# Nanobody swaps against a putative Eubacteriales toxin

The target is the toxin component of a putative toxin-antitoxin system from Eubacteriales.

Target sequence: MKNIHDILLEFSQEVRQLFGDKLTKIILYGSYARGEQRENSDVDIMILADIEPEEVSYYADKAFDIAYKFELRFQIEINPNIQSIKVYEKWKTAYPFFMNLKRMGLRYEPRYLRKRTCQV

Starting nanobody, numbered sequentially along the chain: QGQLVESGGGLVQPGGSLRLSCADAGDITSRYHMAWYRQAPGKERELVARINNADSPLYADFVKGRFTISRDNAKSTLYLQMNSLKPEDTAMYYCARYERNGNIWRAAYWGQGTRVTVSA

Co-folded model of the target and the binder:
Amino acid sequence: MKNIHDILLEFSQEVRQLFGDKLTKIILYGSYARGEQRENSDVDIMILADIEPEEVSYYADKAFDIAYKFELRFQIEINPNIQSIKVYEKWKTAYPFFMNLKRMGLRYEPRYLRKRTCQV
Amino acid sequence: QGQLVESGGGLVQPGGSLRLSCADAGDITSRYHMAWYRQAPGKERELVARINNADSPLYADFVKGRFTISRDNAKSTLYLQMNSLKPEDTAMYYCARYERNGNIWRAAYWGQGTRVTVSA
């Protein structure tokens, strides 16, 4: 049975295919990033991309379709959150949610998982 | 409004059929992702089927062609046609409607559930 990190690597590959060169970062946050998850906990994923506000609806729908495929296969609820990289960079030191994401998030890059994005 | 009301559950013999309905009194369009979930006593909730905002259905592997999710926009009703029912399908069945809140799709409305019991 695949562990959560192998599943999120596979999920991240499909997200990369969706966004192409616009993809900037994929960050796990919430209870799974803190190690506080329970068996029925949602998996919260931030997807930062170089997109305009008008594109958010399109990418949110497509990312949610990807997340549902994984929920149907693995019974793990993945909640993708699509955000413009410009908005994140502008507010990452001012909004508590973005500050926590910056401090405690775990980046998912296709090549490896050992790198952490937890910065203070 | 925004409440979802499930109906159509009951007691059925193995091999039987049931059609579940979920009335969405406040929404007559198909602009939302909707899903059927189930939860058996002592087990985790699991996703059964999803219909996306373009009416494209997806199913869990355990469905194996036995169930069909559909939507009738004129009646604002989501359906789950269940055929060839098995004892392991015994559960409380819930419908859910997702709404976009900012950059996130989230389950905003849940029904109270309808009980399905499959027993010899």

Every structure and effect described here comes from a computational prediction of the interface, not from measurement.

## The CDR loops

The first mutant changes the nanobody's isoleucine 104 to tryptophan and is predicted to bind more weakly than the starting design. Neither version settles into a reliable position on the target, so no contact explains the effect of this CDR3 swap. The starting design remains the parent, the best design so far and the basis for the next mutant.

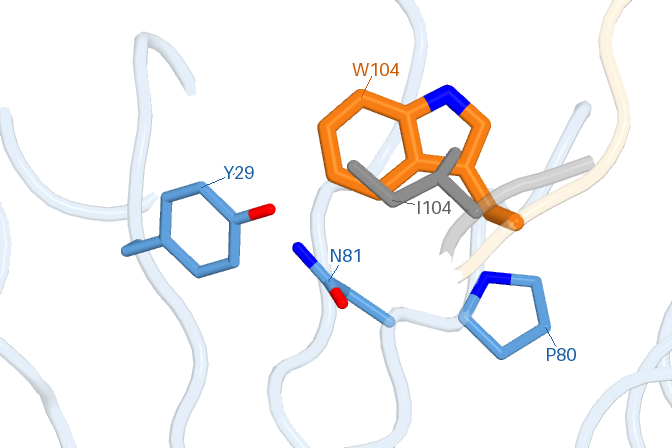
Isoleucine 104 to tryptophan near target Tyr29, Pro80 and Asn81, with the old side chain gray, the new one orange and target residues blue. Dashes in these pictures mark polar contacts in a single prediction; only those that persist from model to model count as bonds in the text.

Swapping asparagine 52 to methionine, leucine 58 to aspartate and tryptophan 105 to tyrosine also lowers predicted affinity. The nanobody's placement is still uncertain, and the loss cannot be traced to any one swap.

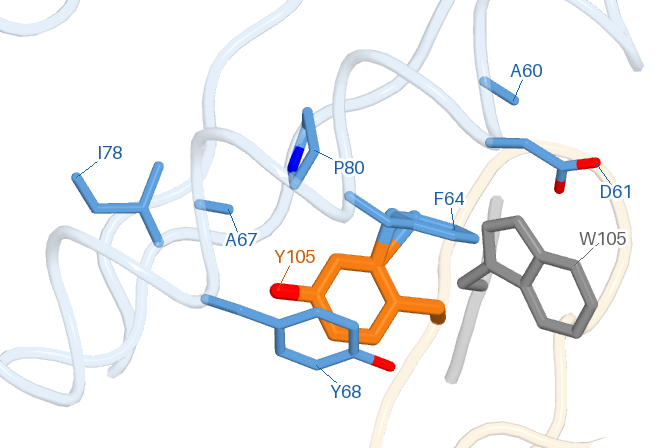
Tryptophan 105 to tyrosine, with target residues including Phe64, Tyr68 and Pro80.

Changing histidine 33 to aspartate and tyrosine 98 to lysine is predicted to improve binding, and a defined complex now emerges. Asp33 in CDR1 rests against Tyr68 on a target helix, while Lys98 in CDR3 forms a salt bridge with Glu77 on a target strand. A positive charge plausibly suits this acidic surface, although neither swap is tested alone. The double mutant becomes the parent.

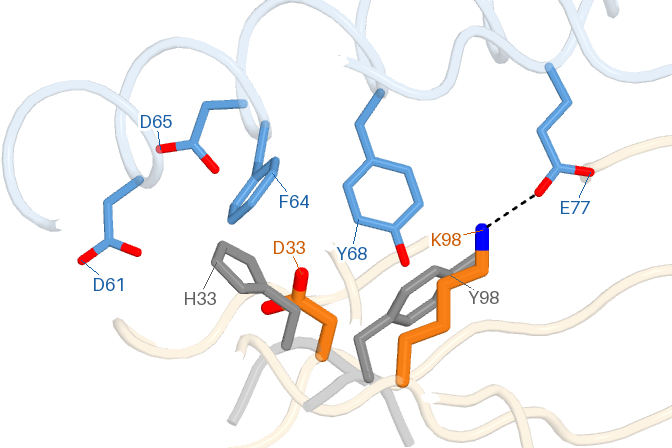
Tyrosine 98 to lysine and histidine 33 to aspartate, with target residues including Asp65, Tyr68 and Glu77.

With aspartate 55 to glycine and tryptophan 105 to serine, predicted affinity is far lower, and the binding mode is no longer defined. In the parent, Asp55 makes no lasting contact, whereas Trp105 lies against target Phe64 and Tyr68. Serine cannot replace that aromatic surface, which probably matters in this orientation of the nanobody.

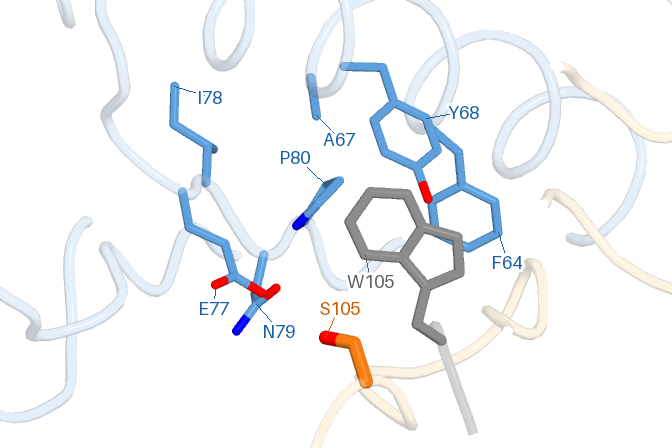
Tryptophan 105 to serine, overlaid on the parent's pose near target Phe64, Tyr68 and Pro80.

The next mutant combines aspartate 55 to glycine, leucine 58 to phenylalanine and asparagine 103 to leucine, and is expected to be a stronger binder. Where Leu58 reaches only target Leu72, the broader Phe58 lies along the helix against Asp65, Tyr68 and Leu72. Position 103 trades hydrogen bonds with target Asn81 and the Ile82 backbone for a hydrophobic contact with target Phe97. Gly55, like the aspartate, has no steady partner.

The nanobody also shifts. Its Asp33 gains a hydrogen bond to target Tyr68, its Arg50 gains a salt bridge with target Glu71, and its Tyr37 switches hydrogen-bonding partner from Glu71 to Glu77. Framework residues Glu44 and Glu46 lose their packing against target Glu39 and Gln75, respectively. Better hydrophobic coverage may underlie the gain, but the credit is shared, and all three swaps pass into the new parent.

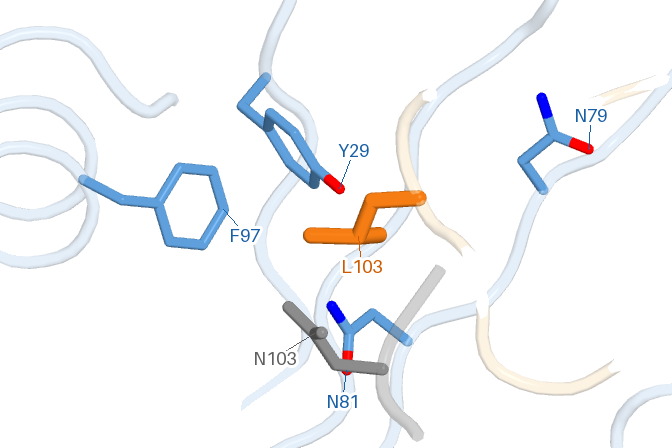
Asparagine 103 to leucine near target Tyr29, Asn79, Asn81 and Phe97, with the old binder overlaid on the new pose.

## CDR1 and the tip of CDR3

Changing glycine 102 to valine leaves predicted affinity about the same. Neither residue holds a consistent contact with the target in this comparison, so the added side chain seems to find nothing to engage. The parent keeps glycine.

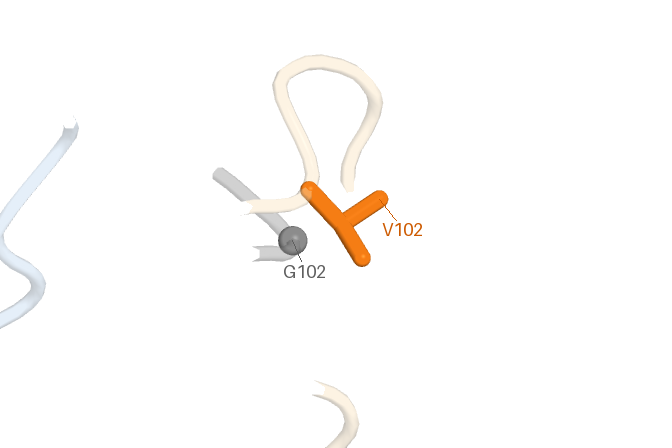
Glycine 102 to valine, with no target residue near enough to draw.

When aspartate 33 to methionine is paired with asparagine 101 to tryptophan, the modelled interface deteriorates sharply, leaving no dependable binding mode. Methionine cannot reproduce the hydrogen bond from Asp33 to target Tyr68. Asn101 only grazes target Phe64 and Asn81, and a bulky indole may not fit there. Either swap could be responsible.

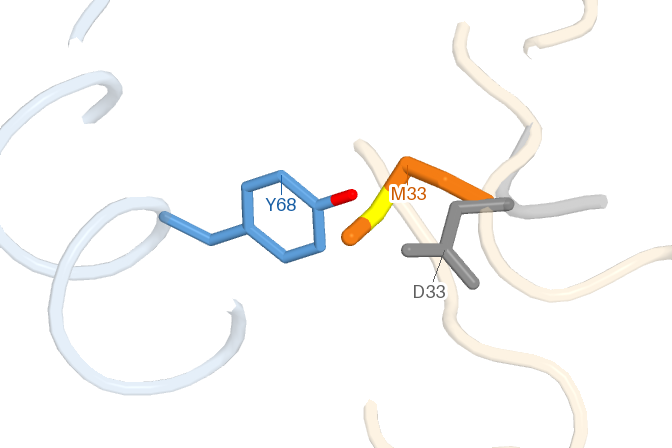
Aspartate 33 to methionine, overlaid on the parent's pose beside target Tyr68.

Swapping threonine 29 to isoleucine has little effect on predicted binding. This CDR1 position has no stable partner on the target whether it is polar or hydrophobic, and the swap is not retained.

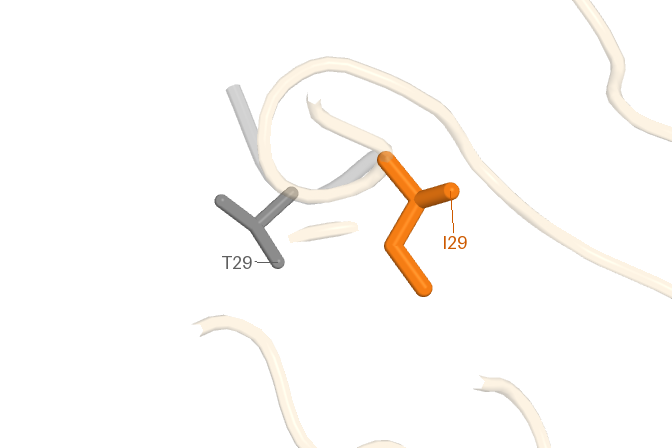
Threonine 29 to isoleucine, with the old binder overlaid on the new pose and no target residue within drawing range.

## CDR2 and CDR3 along the target helix

A mutant carrying phenylalanine 58 to lysine, arginine 100 to phenylalanine and leucine 103 to serine is predicted to bind far more weakly, and cannot be placed with confidence. The parent's Arg100 forms salt bridges with target Asp61 and Asp65 and leans against Phe64. Phenylalanine removes that charge, while the other swaps remove the hydrophobic side chains facing target Leu72 and Phe97. These losses cannot be separated.

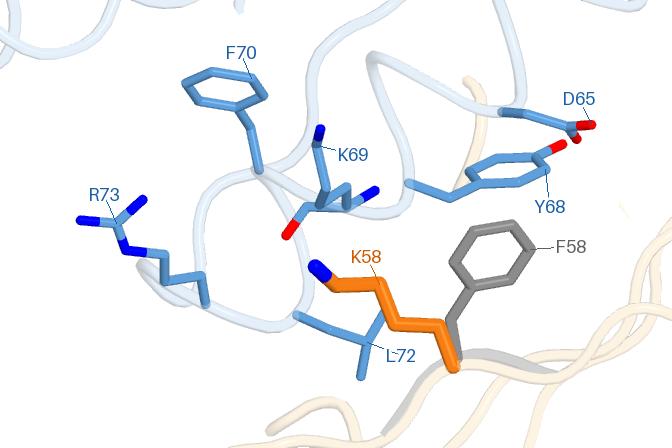
Phenylalanine 58 to lysine, overlaid on the parent's pose near target Asp65, Tyr68, Lys69 and Leu72.

Changing phenylalanine 58 to tyrosine and arginine 100 to glycine is likewise predicted to impair binding severely, with no defined complex remaining. Tyrosine keeps the ring that lies along the target helix, though it adds a hydroxyl. Glycine deletes the side chain that pairs with target Asp61 and Asp65 and may loosen CDR3, making it the likelier cause.

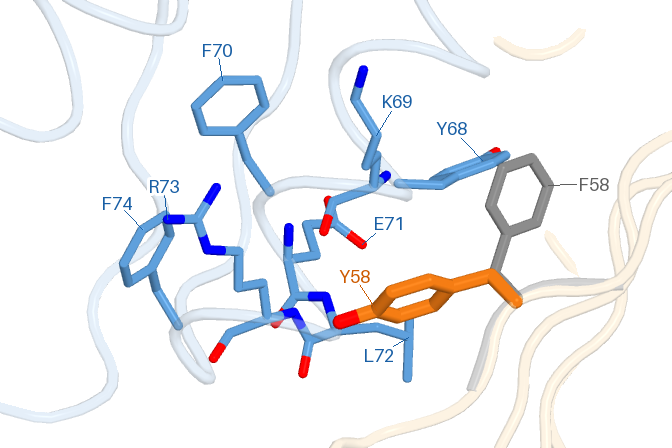
Phenylalanine 58 to tyrosine, overlaid on the parent's pose near target Tyr68, Lys69 and Leu72.

The single swap of asparagine 52 to tryptophan gives a much lower predicted affinity. Asn52 in CDR2 donates a hydrogen bond to target Asp65, and with tryptophan in its place the nanobody's position becomes uncertain. A rigid, largely nonpolar ring probably fits poorly against this acidic stretch of the helix.

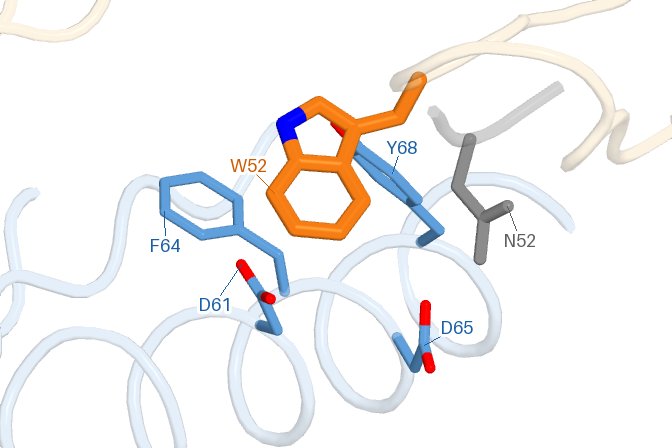
Asparagine 52 to tryptophan, with target Asp61, Phe64, Asp65 and Tyr68.

Combining tyrosine 59 to arginine, lysine 98 to glutamate and arginine 100 to glycine is expected to give a far weaker binder, again without a settled orientation. Tyr59 only brushes target Leu72, but Lys98 hydrogen-bonds to target Asn79 in the current parent, and Arg100 pairs with the helix aspartates. Removing both positive charges from CDR3 and adding a negative one plausibly works against an acidic target surface.

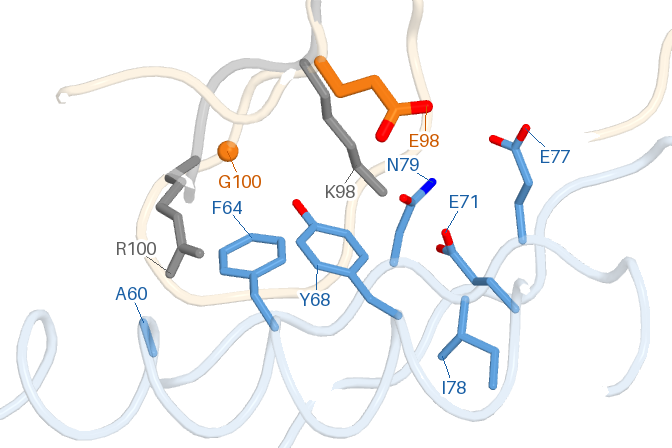
Arginine 100 to glycine and lysine 98 to glutamate, overlaid on the parent's pose near target Phe64, Glu71, Glu77 and Asn79.

With asparagine 52 to threonine and phenylalanine 58 to methionine, the modelled interface deteriorates greatly and loses its defined geometry. Threonine is polar but may be too short to reach target Asp65. Methionine is hydrophobic but lacks the flat ring that meets target Tyr68 and Leu72. Keeping the general chemical class at both positions appears not to be enough.

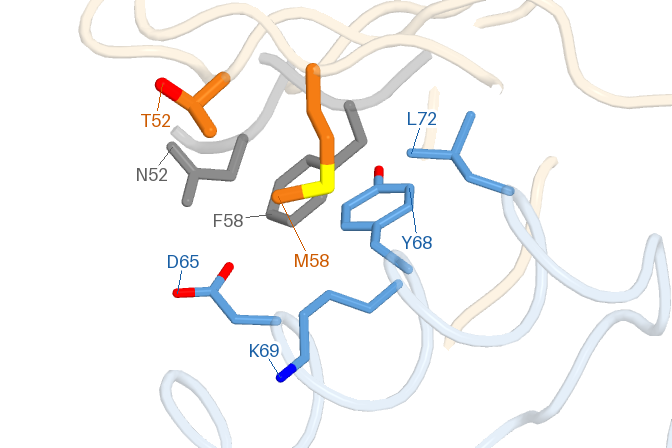
Phenylalanine 58 to methionine and asparagine 52 to threonine, with target Asp65, Tyr68, Lys69 and Leu72.

Changing asparagine 52 to arginine leaves predicted binding essentially level with the parent. In place of the hydrogen bond to target Asp65, Arg52 forms salt bridges with Asp61 and Asp65, hydrogen-bonds to the Asp61 backbone and touches Tyr68. The nanobody's Trp105 also gains a backbone hydrogen bond to target Asn79. However, its Arg100 loses the salt bridge with target Asp61 and the contact with Phe64. The arginines seem to compete for one acidic patch, so that gains and losses cancel. Asn52 stays.

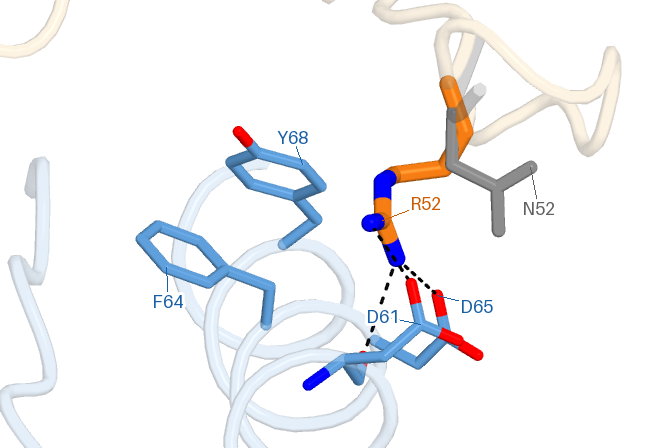
Asparagine 52 to arginine, with target Asp61, Phe64, Asp65 and Tyr68.

Swapping arginine 100 to leucine is predicted to weaken binding greatly, and no reliable complex results. Leucine could in principle still offer a hydrophobic surface to target Phe64, but it cannot pair with Asp61 or Asp65. This mutant isolates position 100, and suggests that the charge and reach of arginine are what the helix requires there.

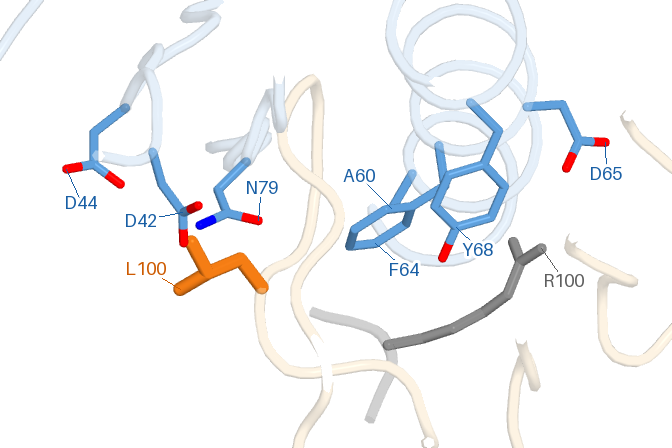
Arginine 100 to leucine, overlaid on the parent's pose with target residues including Phe64, Asp65 and Tyr68.

For phenylalanine 58 to leucine together with asparagine 101 to threonine, predicted affinity is far lower and the placement is unresolved. Asn101 has only a marginal hold on the target, so the loss of the Phe58 ring from the target helix is the more evident explanation. An effect of threonine on the shape of CDR3 cannot be excluded.

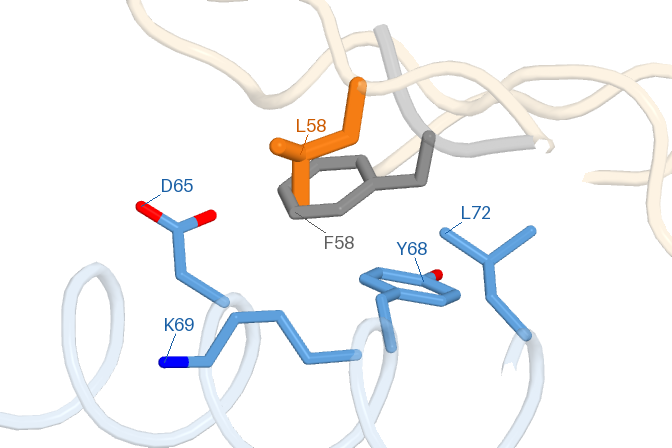
Phenylalanine 58 to leucine, with target Asp65, Tyr68, Lys69 and Leu72.

A mutant with threonine 29 to isoleucine, phenylalanine 58 to leucine and leucine 103 to asparagine is also expected to bind much more weakly, with no clear binding mode. The swap at 29 makes little difference alone, which points to the other two. Both restore starting residues, removing the ring along the target helix and the leucine beside target Phe97.

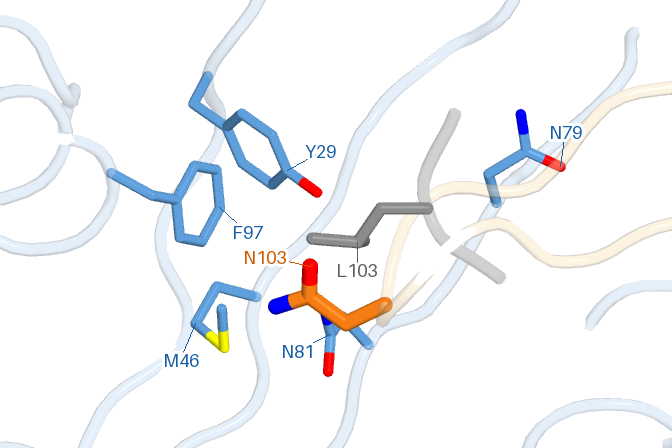
Leucine 103 to asparagine, overlaid on the parent's pose near target Tyr29, Asn81 and Phe97.

## The rim of the interface

Changing tryptophan 105 to lysine is predicted to improve binding. Since the nanobody's shift, Trp105 has had no steady contact, whereas Lys105 forms a salt bridge with Asp44 on a target strand. The gain belongs to this swap alone and probably reflects the new charge pair. The earlier loss with serine here came alongside another swap and in an orientation that still used the tryptophan. This mutant becomes the parent.

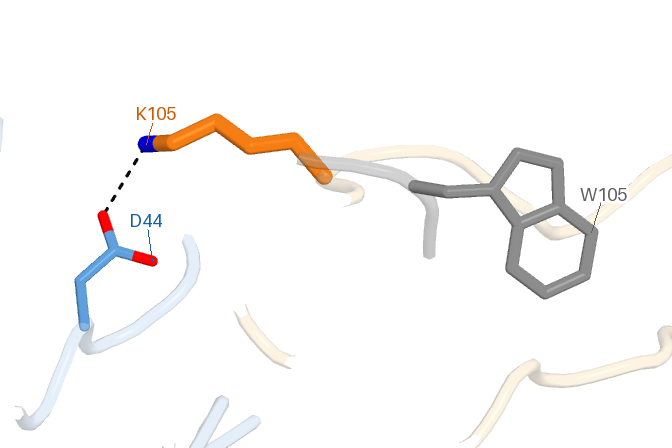
Tryptophan 105 to lysine, with target Asp44.

Swapping isoleucine 28 to threonine leaves the modelled interface about as it was. Neither side chain engages the target consistently, as at neighbouring position 29, and the parent keeps isoleucine.

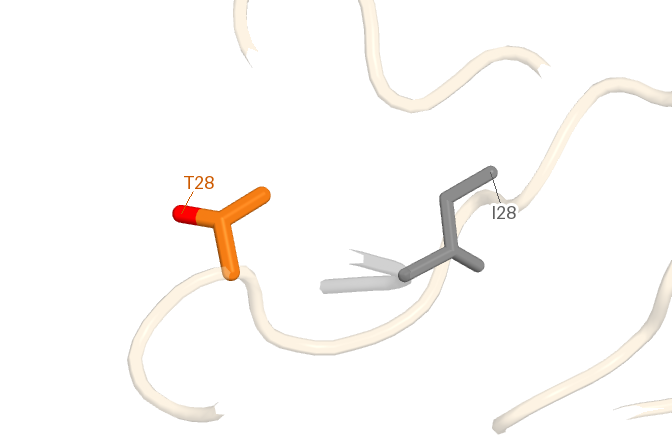
Isoleucine 28 to threonine, with the old binder overlaid on the new pose and no target residue close enough to show.

## The interface as a whole

The best design carries histidine 33 to aspartate, aspartate 55 to glycine, leucine 58 to phenylalanine, tyrosine 98 to lysine, asparagine 103 to leucine and tryptophan 105 to lysine. It is predicted to bind far more tightly than the starting nanobody, although confidence in its modelled interface is only moderate.

Final sequence: QGQLVESGGGLVQPGGSLRLSCADAGDITSRYDMAWYRQAPGKERELVARINNAGSPFYADFVKGRFTISRDNAKSTLYLQMNSLKPEDTAMYYCARKERNGLIKRAAYWGQGTRVTVSA

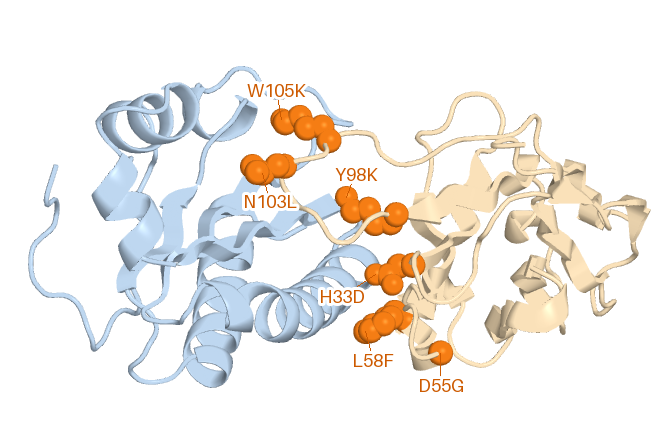
The final complex, with the target pale blue, the nanobody pale orange and side chains that differ from the start shown as orange spheres.

The predictions favor a binder that brings positive side chains to the target's acidic residues. The clearest evidence is for Arg100, facing target Asp61 and Asp65, and Lys105, facing target Asp44, since single swaps test both. The nanobody's Arg50, never varied, pairs with target Glu71 and Glu77.

Around these charges, the models favor hydrogen-bonding side chains: Asp33 for target Tyr68, Tyr37 for target Glu77, Asn52 for target Asp65 and Lys98 for target Asn79. In the final model, the backbone of Gly102 also bonds to that of target Pro80. Hydrophobic contact comes from Phe58 against target Tyr68 and Leu72, Leu103 against target Phe97, and framework Leu47 against target Glu71 and Leu72. Support for the choices at 33, 58, 98 and 103 comes only from combined swaps.

The predictions argue against an uncharged residue at 100, a bulky aromatic at 52 and, less directly, any of the tested replacements for Phe58. A further arginine at 52, facing acids that are already paired, brings no predicted gain, and neither do the swaps tried at 28, 29 and 102.